Client: The target is a MoaD/ThiS family protein from Bacteroidota: MTITVLMFGRIAELTGAQRQTLHDIPDTNRLQQHVTQMYPDMANLTYSIAVNTVMIRENTALTDGDTIALMPPFSGG

The starting binder is a nanobody: EVQLVESGGGVVQPGGSLRLSCAASGSTSGIFAMAWYRQAPGKQRELVALIFSSGYTRSADSVKGRFTISRVNAKDTVYLQMNSLRPEDTALYYCYMDLKRGREFFDYWGQGTLVTVSS

Predicted starting complex, target first:
């Protein structure tokens, strides 16, 4: 099971990448844990998550081929 | 192959307006997201606004209410309408694009267009 994570703004600067491929991440909570493990400084950064262009506000299951966007915390929407 | 060409930059007085355009040429099917970044002298590049292929948009707090990203009729062109410009908006503005084709992703950057806000 493979997902693609797109990284914008300050997130891309912190990770050094615009995009990463991840394997076997079953939901967005596990995604956040994985990202913090790889990049500990992400624990101090608030960010928003979109799954297949849809903003999510709670733990969301991921499936093979999903595209996730990590974005800086913009006010308003 | 995709090329991004920005235009619309220039010199404007505080309070003025500019409209930036980013035209994508080449094989552009599969656009997933487009964005505008800017970089002022001596500063890190920062995300200004983004638009997903779904039409969803976000803008940085520093420009919210003043800058609007848009894409008309699902064309390969994205715009940044900049109103109420301030000297701190002076920067080189870059267009960015993510394409998704099947399982493959491609990201592209333009060369930038300079915006100078001065009295």
């Amino acid at each position: 099971m493979t997902i693609t994570v797109l990284m914008f703004g300050r997130i891309a600067e912190l990770t050094g990448a615009q995009r990463q491929t991840l394997h076997d991440i079953p939901d967005t909570n596990r995604l956040q844990q994985h990202v913090t493990q790889m990049y500990p400084d992400m624990a101090n950064l608030t960010y928003s998550i979109a799954v297949n262009t849809v903003m999510i506000r709670e733990n969301t299951a991921l499936t093979d081929g999903d595209t996730i966007a990590l974005m800086p915390p913009f006010s308003g929407g | 192959e995709v090329q991004l060409v920005e235009s619309g930059g220039g010199v404007v007085q505080p309070g003025g307006s500019l409209r930036l355009s980013c035209a994508a040429s080449g094989s552009t099917s599969g656009i997933f997201a487009m964005a505008w970044y800017r970089q002022a002298p001596g500063k890190q590049r920062e995300l200004v606004a983004l638009i997903f292929s779904s039409g969803y948009t976000r803008s940085a707090d520093s420009v919210k209410g003043r800058f609007t990203i848009s894409r008309v009729n699902a064309k390969d062109t994205v715009y940044l309408q900049m109103n109420s410009l301030r000297p701190e908006d002076t920067a080189l503005y870059y267009c960015y694009m993510d394409l998704k084709r099947g399982r493959e992703f491609f990201d592209y950057w333009g060369q930038g267009t300079l915006v100078t806000v001065s009295s």

How does it sit?

Consultant: All structures and effects here are computed, and none is measured. Numbering runs sequentially along each chain, with no antibody scheme.

The binder's Phe32 in CDR1, and Leu50 and Phe52 in CDR2, cover a largely nonpolar target surface of Leu6, Phe8, Ala50, Thr53, Ala69 and Met71. In CDR3, Phe105 lies against target Thr4, Leu6, Arg19 and Thr67, while Arg103 and Asp107 form salt bridges with target Asp64 and Arg19. The binder's Arg58 and nearby framework meet the target's tail at Phe74 and Ser75. This design is our first template.

Client: How do Y56F and F105W change affinity?

Consultant: They probably leave it unchanged. In CDR2, Phe56 touches target Met55 as tyrosine did. Trp105 adds a hydrogen bond to target Thr4, but the binder's Lys100 and Arg103 lose polar contacts, which may cancel the gain.

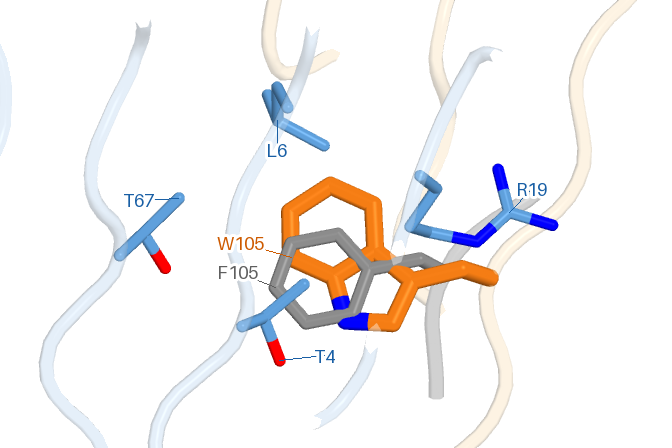
F105W beside target Thr4, Leu6, Arg19 and Thr67, with the old side chain gray, the new one orange and the target blue. Here and below, any dashes link polar atoms that lie close in one sampled model; the text counts only contacts that most of the models share.

Client: Characterise the effect of F105Y with F106D.

Consultant: Neutral, by prediction. Tyr105 gains a hydrogen bond to target Thr67 but gives up Leu6 and the backbone bond to Arg19, plausibly an even trade. Either residue at 106 only grazes target Arg19.

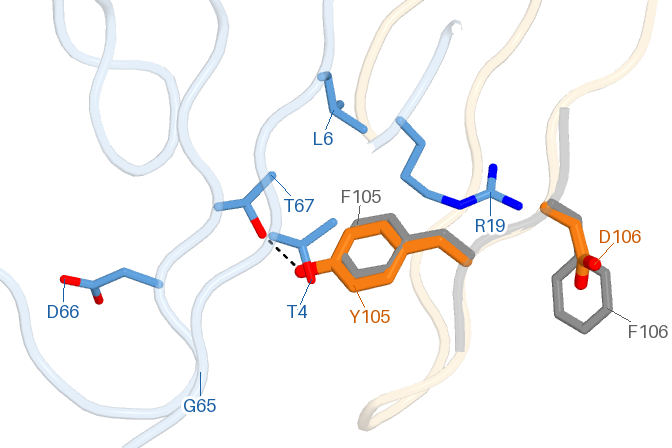
F105Y and F106D near target Thr4, Leu6, Arg19 and Thr67.

Client: Would you rate K100N with R103N positive, negative or null?

Consultant: Negative, most likely. Asn100 keeps the hydrogen bond to target Thr67 but loses the one to Gly65's backbone, and Asn103 loses the Asp64 salt bridge. Short, neutral side chains seem to lack the reach and charge this edge suits.

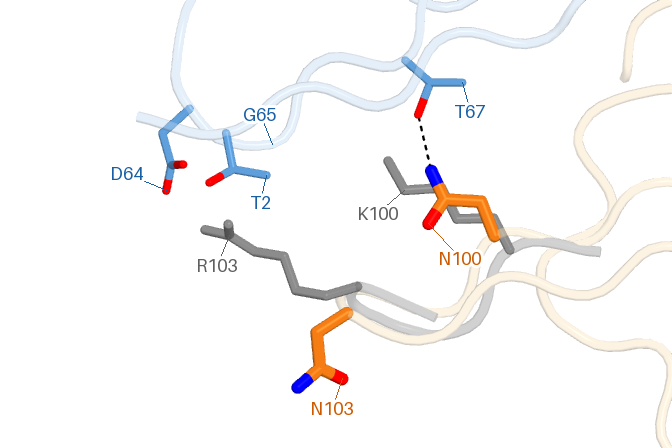
K100N and R103N near target Asp64, Gly65 and Thr67.

Client: Does S54I reduce binding?

Consultant: Yes, it is predicted to. This CDR2 serine hydrogen-bonds to target Thr53, whereas isoleucine can only rest against it. With no other substitution present, the missing hydroxyl is a reasonable explanation.

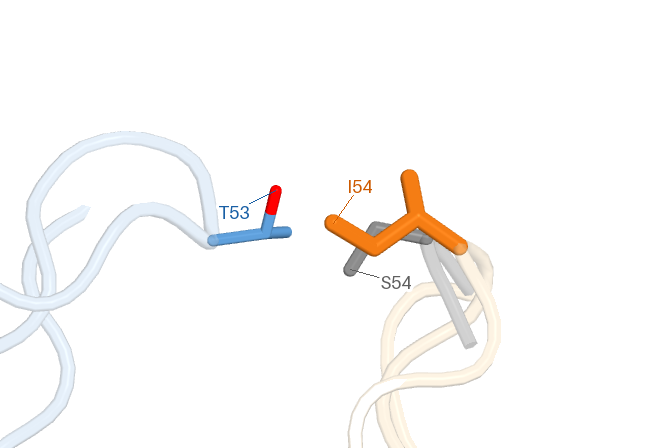
S54I beside target Thr53.

Client: What do T57G and D98L do to affinity?

Consultant: They probably raise it, and the pair becomes the template. In CDR3, Asp98 lay against target Leu6, and Leu98 meets Phe8. Replacing a charge beside nonpolar residues may help, though the two substitutions aren't separated. Position 57 had hardly any contact to lose. The binder's Ser54 gains a hydrogen bond to target Thr53's backbone, while its Tyr37 leaves target Gly9.

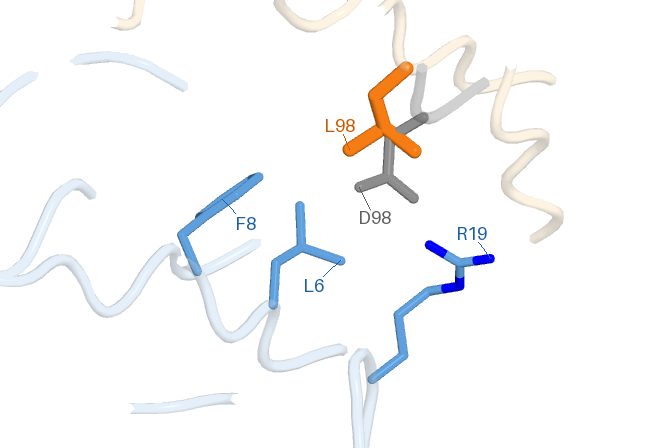
D98L near target Leu6, Phe8 and Arg19.

Client: How would you describe Y56S with R58Y?

Consultant: Neutral: predicted binding is unaltered. Ser56 gives up target Met55, while Tyr58 keeps arginine's contact with target Phe74 and adds Met71. One ring may make up for the other.

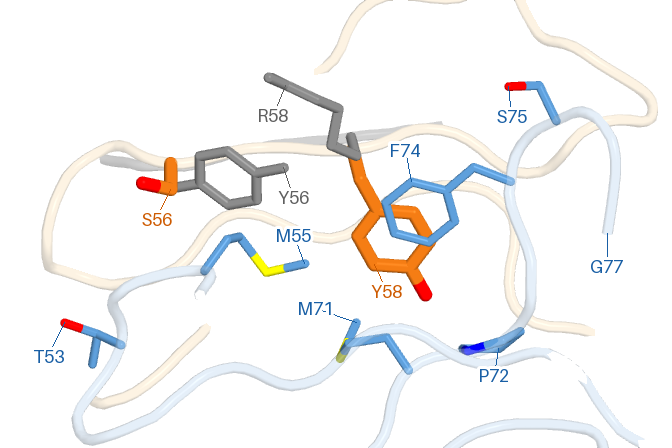
R58Y and Y56S near target Met55, Met71 and Phe74.

Client: How do you rate Y56D?

Consultant: Null, most likely. Aspartate scarcely reaches target Met55, and the binder's Asp61 loses its hydrogen bond to target Ser75. In this template, the ring at 56 appears dispensable.

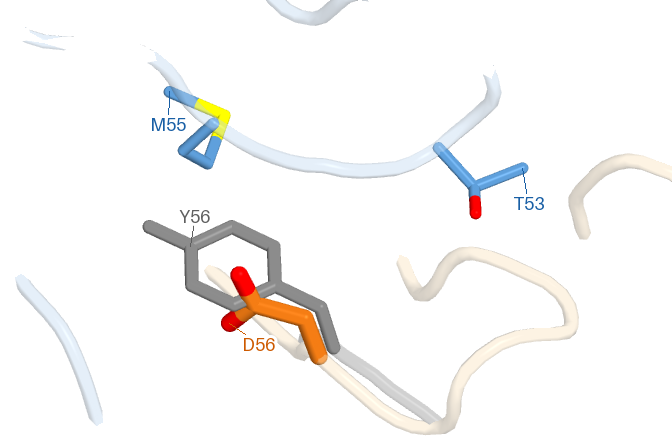
Y56D near target Thr53 and Met55.

Client: Do F32D and Y56I weaken binding?

Consultant: Yes, in the predictions. Ile56 still touches target Met55, but Asp32 loses most of phenylalanine's contact with target Leu6, Thr53 and Thr67. A short, charged group may cover that patch poorly, although F32D isn't tested alone.

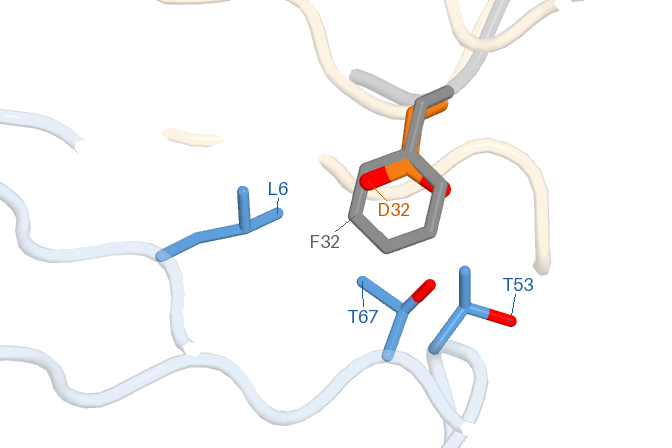
F32D near target Leu6, Thr53 and Thr67.

Client: How do F32H and F105H change affinity?

Consultant: They probably raise it, and both enter the template. His32 keeps target Thr53 and Thr67 and trades Leu6 for Asn52. His105 also leaves Leu6 and hydrogen-bonds to Thr67, while the binder's Leu98 now touches Leu6. Compact polar rings may suit these threonine-rich spots, but neither can be credited alone.

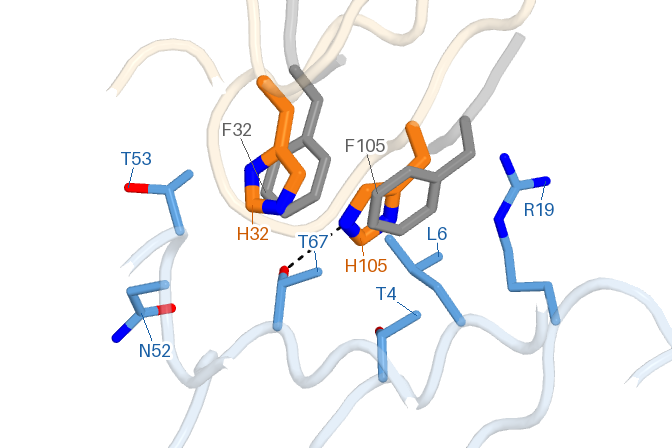
F105H and F32H near target Thr4, Asn52, Thr53 and Thr67.

Client: Characterise Y96S with H105R.

Consultant: Strongly unfavourable, by prediction. The complex can't be modelled reliably, so new contacts are unknown. Tyr96 in CDR3 only brushed target Arg19, while His105 touched Thr4, Arg19 and Thr67. Arginine might repel Arg19, or losing tyrosine might unsettle the loop, but both are guesses.

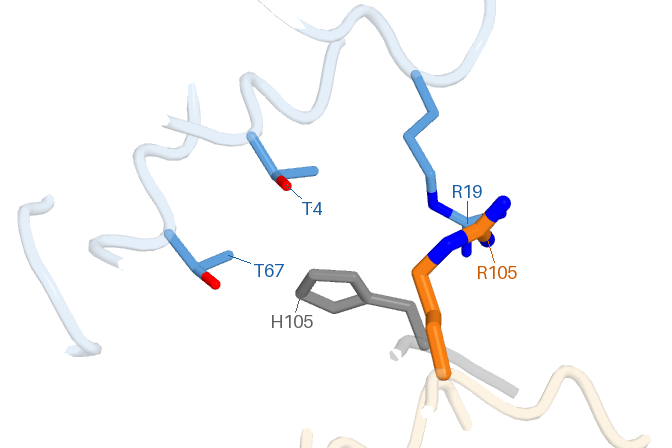
H105R laid onto the template's pose, near target Thr4, Arg19 and Thr67.

Client: Is R58G positive, negative or null?

Consultant: Positive, most likely, and it joins the template. Glycine gives up most of arginine's contact with target Phe74, but the binder's Leu50 shifts from Met71 to Phe74, and its Tyr56 gains target Ala50 and Met71. Removing the long, charged side chain perhaps lets its neighbours settle against the target.

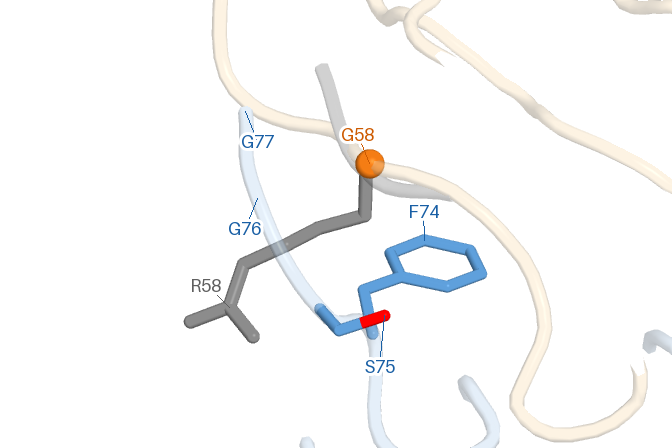
R58G beside target Phe74, Ser75, Gly76 and Gly77.

Client: Do G57T and G58Y reduce binding?

Consultant: No, predicted binding holds, and the template stays. Both glycines only skimmed the target's tail. Thr57 makes no lasting contact, while Tyr58 reaches target Met71 and Pro72, possibly compensating as the binder's Leu47 and Leu50 leave Phe74. So the glycines don't seem essential.

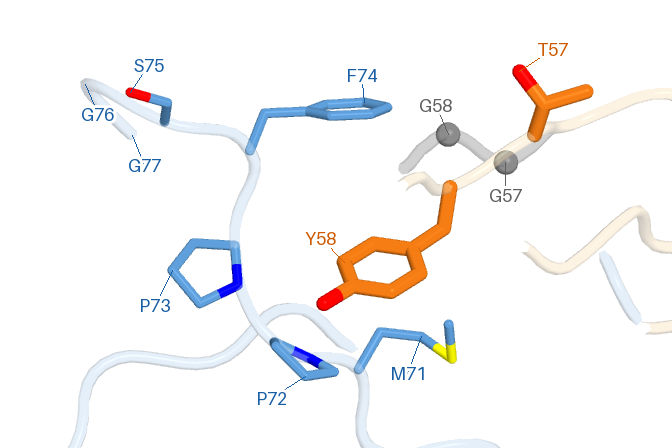
G58Y and G57T near target Met71, Pro72 and Phe74.

Client: What happens to affinity with S54Y and H105F?

Consultant: It probably falls sharply. Tyr54 still touches target Thr53 but loses the backbone hydrogen bond. Phe105 picks up target Leu6 and Arg19 but can't hydrogen-bond to Thr67. The binder's His32 also loses its contacts, suggesting a shifted fit that can't be pinned on either substitution.

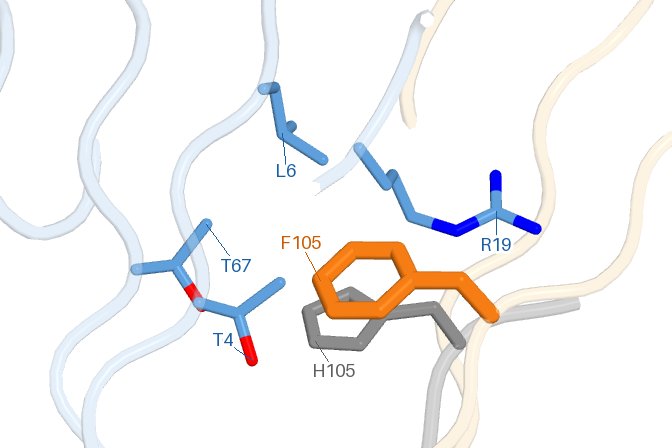
H105F near target Thr4, Leu6, Arg19 and Thr67.

Client: What is the effect of Y56F with G58P?

Consultant: Unfavourable: binding is expected to suffer. Phe56 loses tyrosine's hold on target Ala50, Met55 and Met71. Pro58 gains target Phe74, but the binder's Ser59 loses a backbone hydrogen bond to Ser75. Proline's rigidity may distort this stretch, though the pair leaves the cause open.

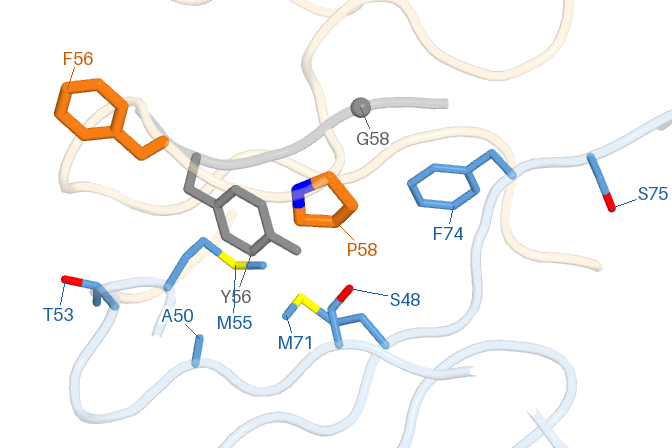
Y56F and G58P near target Ala50, Met55, Met71 and Phe74.

Client: Rate F52Y with G57K.

Consultant: Negative, most likely. Tyr52 keeps target Ala50, Thr53 and Ala69 but loses Met71, and the binder's Tyr56 loses Ala50 and Met71. Lys57, like glycine, hardly meets the tail. A hydroxyl may fit this nonpolar patch badly, but lysine could also contribute.

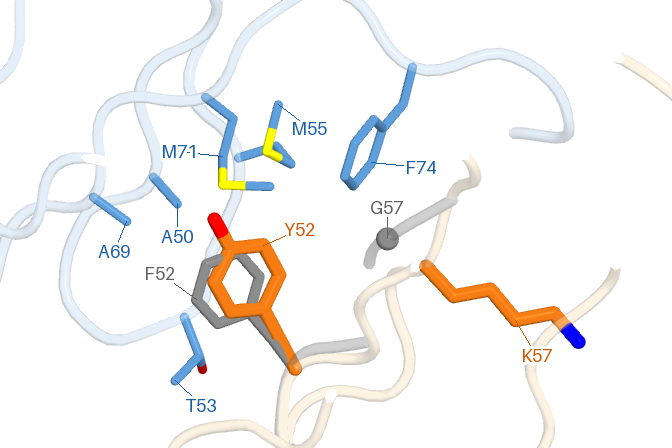
F52Y and G57K near target Ala50, Thr53, Ala69 and Met71.

Client: Do H32Y and S59Y reduce binding?

Consultant: Yes, the predicted drop is large. Tyr32 trades target Asn52 for Leu6 and adds backbone hydrogen bonds at Thr53 and Thr67. In CDR2, Tyr59 loses serine's hydrogen bonds to target Ser75, and Tyr56 again leaves Ala50 and Met71. Those losses may outweigh the gains.

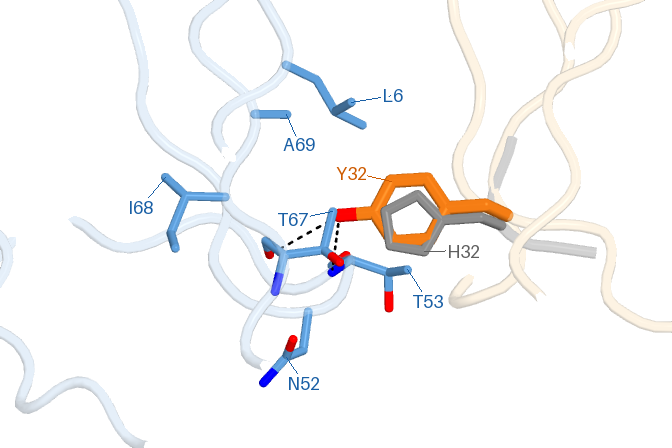
H32Y near target Leu6, Asn52, Thr53 and Thr67.

Client: How do S54V and D107E affect affinity?

Consultant: They probably lower it. Val54 touches target Thr53 without serine's hydrogen bond, echoing the isoleucine round. Glu107 keeps the charge but loses the salt bridge to target Arg19, so side-chain length may matter too.

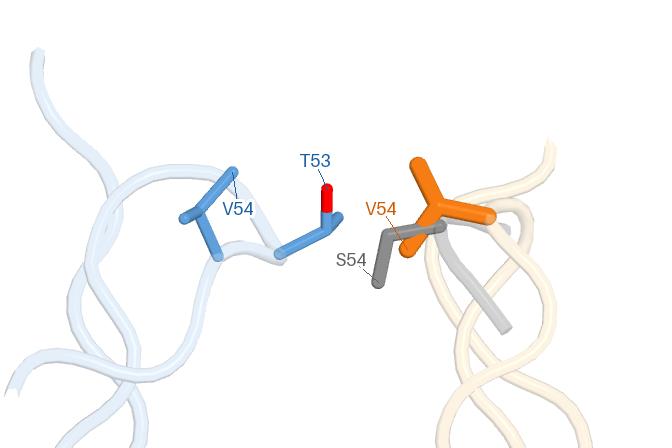
S54V beside target Thr53 and Val54.

Client: Characterise L50F with G58N.

Consultant: Markedly unfavourable, by prediction. Phe50 exchanges leucine's contacts with target Phe8 and Phe74 for Met71. Asn58 gains Phe74, but the binder's Tyr56 loses Ala50 and Met71, and its Ser59 loses a backbone bond to Ser75. Two larger side chains together may crowd this region.

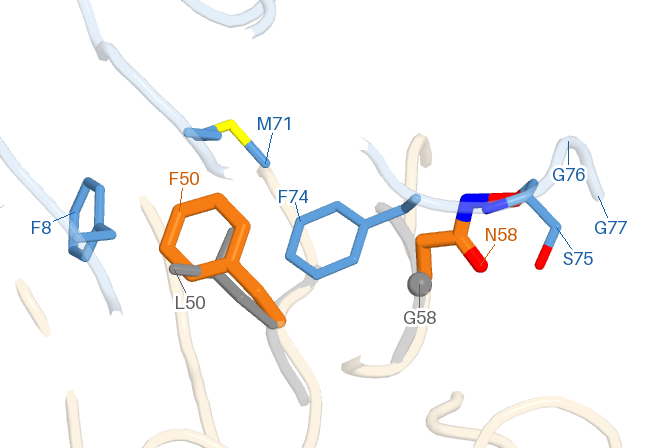
L50F and G58N near target Phe8, Met71 and Phe74.

Client: Which design is best overall?

Consultant: The template carrying F32H, T57G, R58G, D98L and F105H. Its predicted binding is far better than the starting design's, and its interface is modelled with confidence: EVQLVESGGGVVQPGGSLRLSCAASGSTSGIHAMAWYRQAPGKQRELVALIFSSGYGGSADSVKGRFTISRVNAKDTVYLQMNSLRPEDTALYYCYMLLKRGREHFDYWGQGTLVTVSS

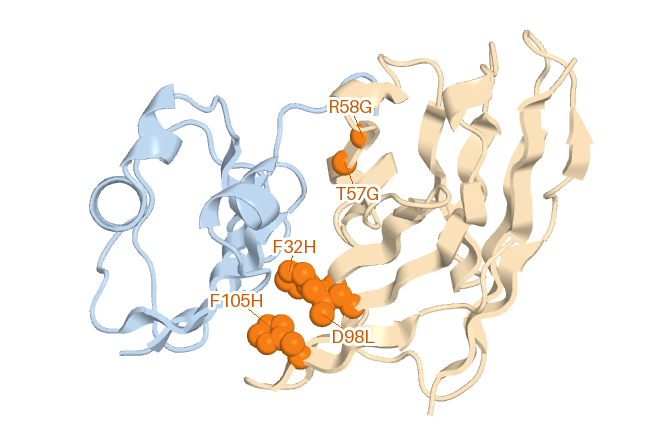
The whole final complex, with the target pale blue, the binder pale orange and side chains that differ from the start as orange spheres.

Client: What does this target want from a binder?

Consultant: The predictions favour a nonpolar centre with well-placed polar groups around it. The binder's Leu50, Phe52 and Leu98 cover target Phe8, Ala50, Met71 and Leu6, joined by Tyr56 once Arg58 becomes glycine. Histidines at 32 and 105, favoured as a pair, meet the target's threonines.

Small hydroxyl side chains suit 54 and 59, where serines hydrogen-bond to target Thr53 and Ser75. In CDR3, the predictions favour long, positive Lys100 and Arg103 near target Gly65 and Asp64, and Asp107 opposite Arg19. Position 58 does better with glycine than arginine, and tolerates tyrosine alongside Thr57.

The clearest thing to avoid is replacing Ser54 with a larger, more hydrophobic residue. Evidence from paired substitutions also warns, less firmly, against aspartate at 32, bulkier rings at 50 or 52, proline at 58, tyrosine at 59, arginine at 105, and shortening Lys100 and Arg103.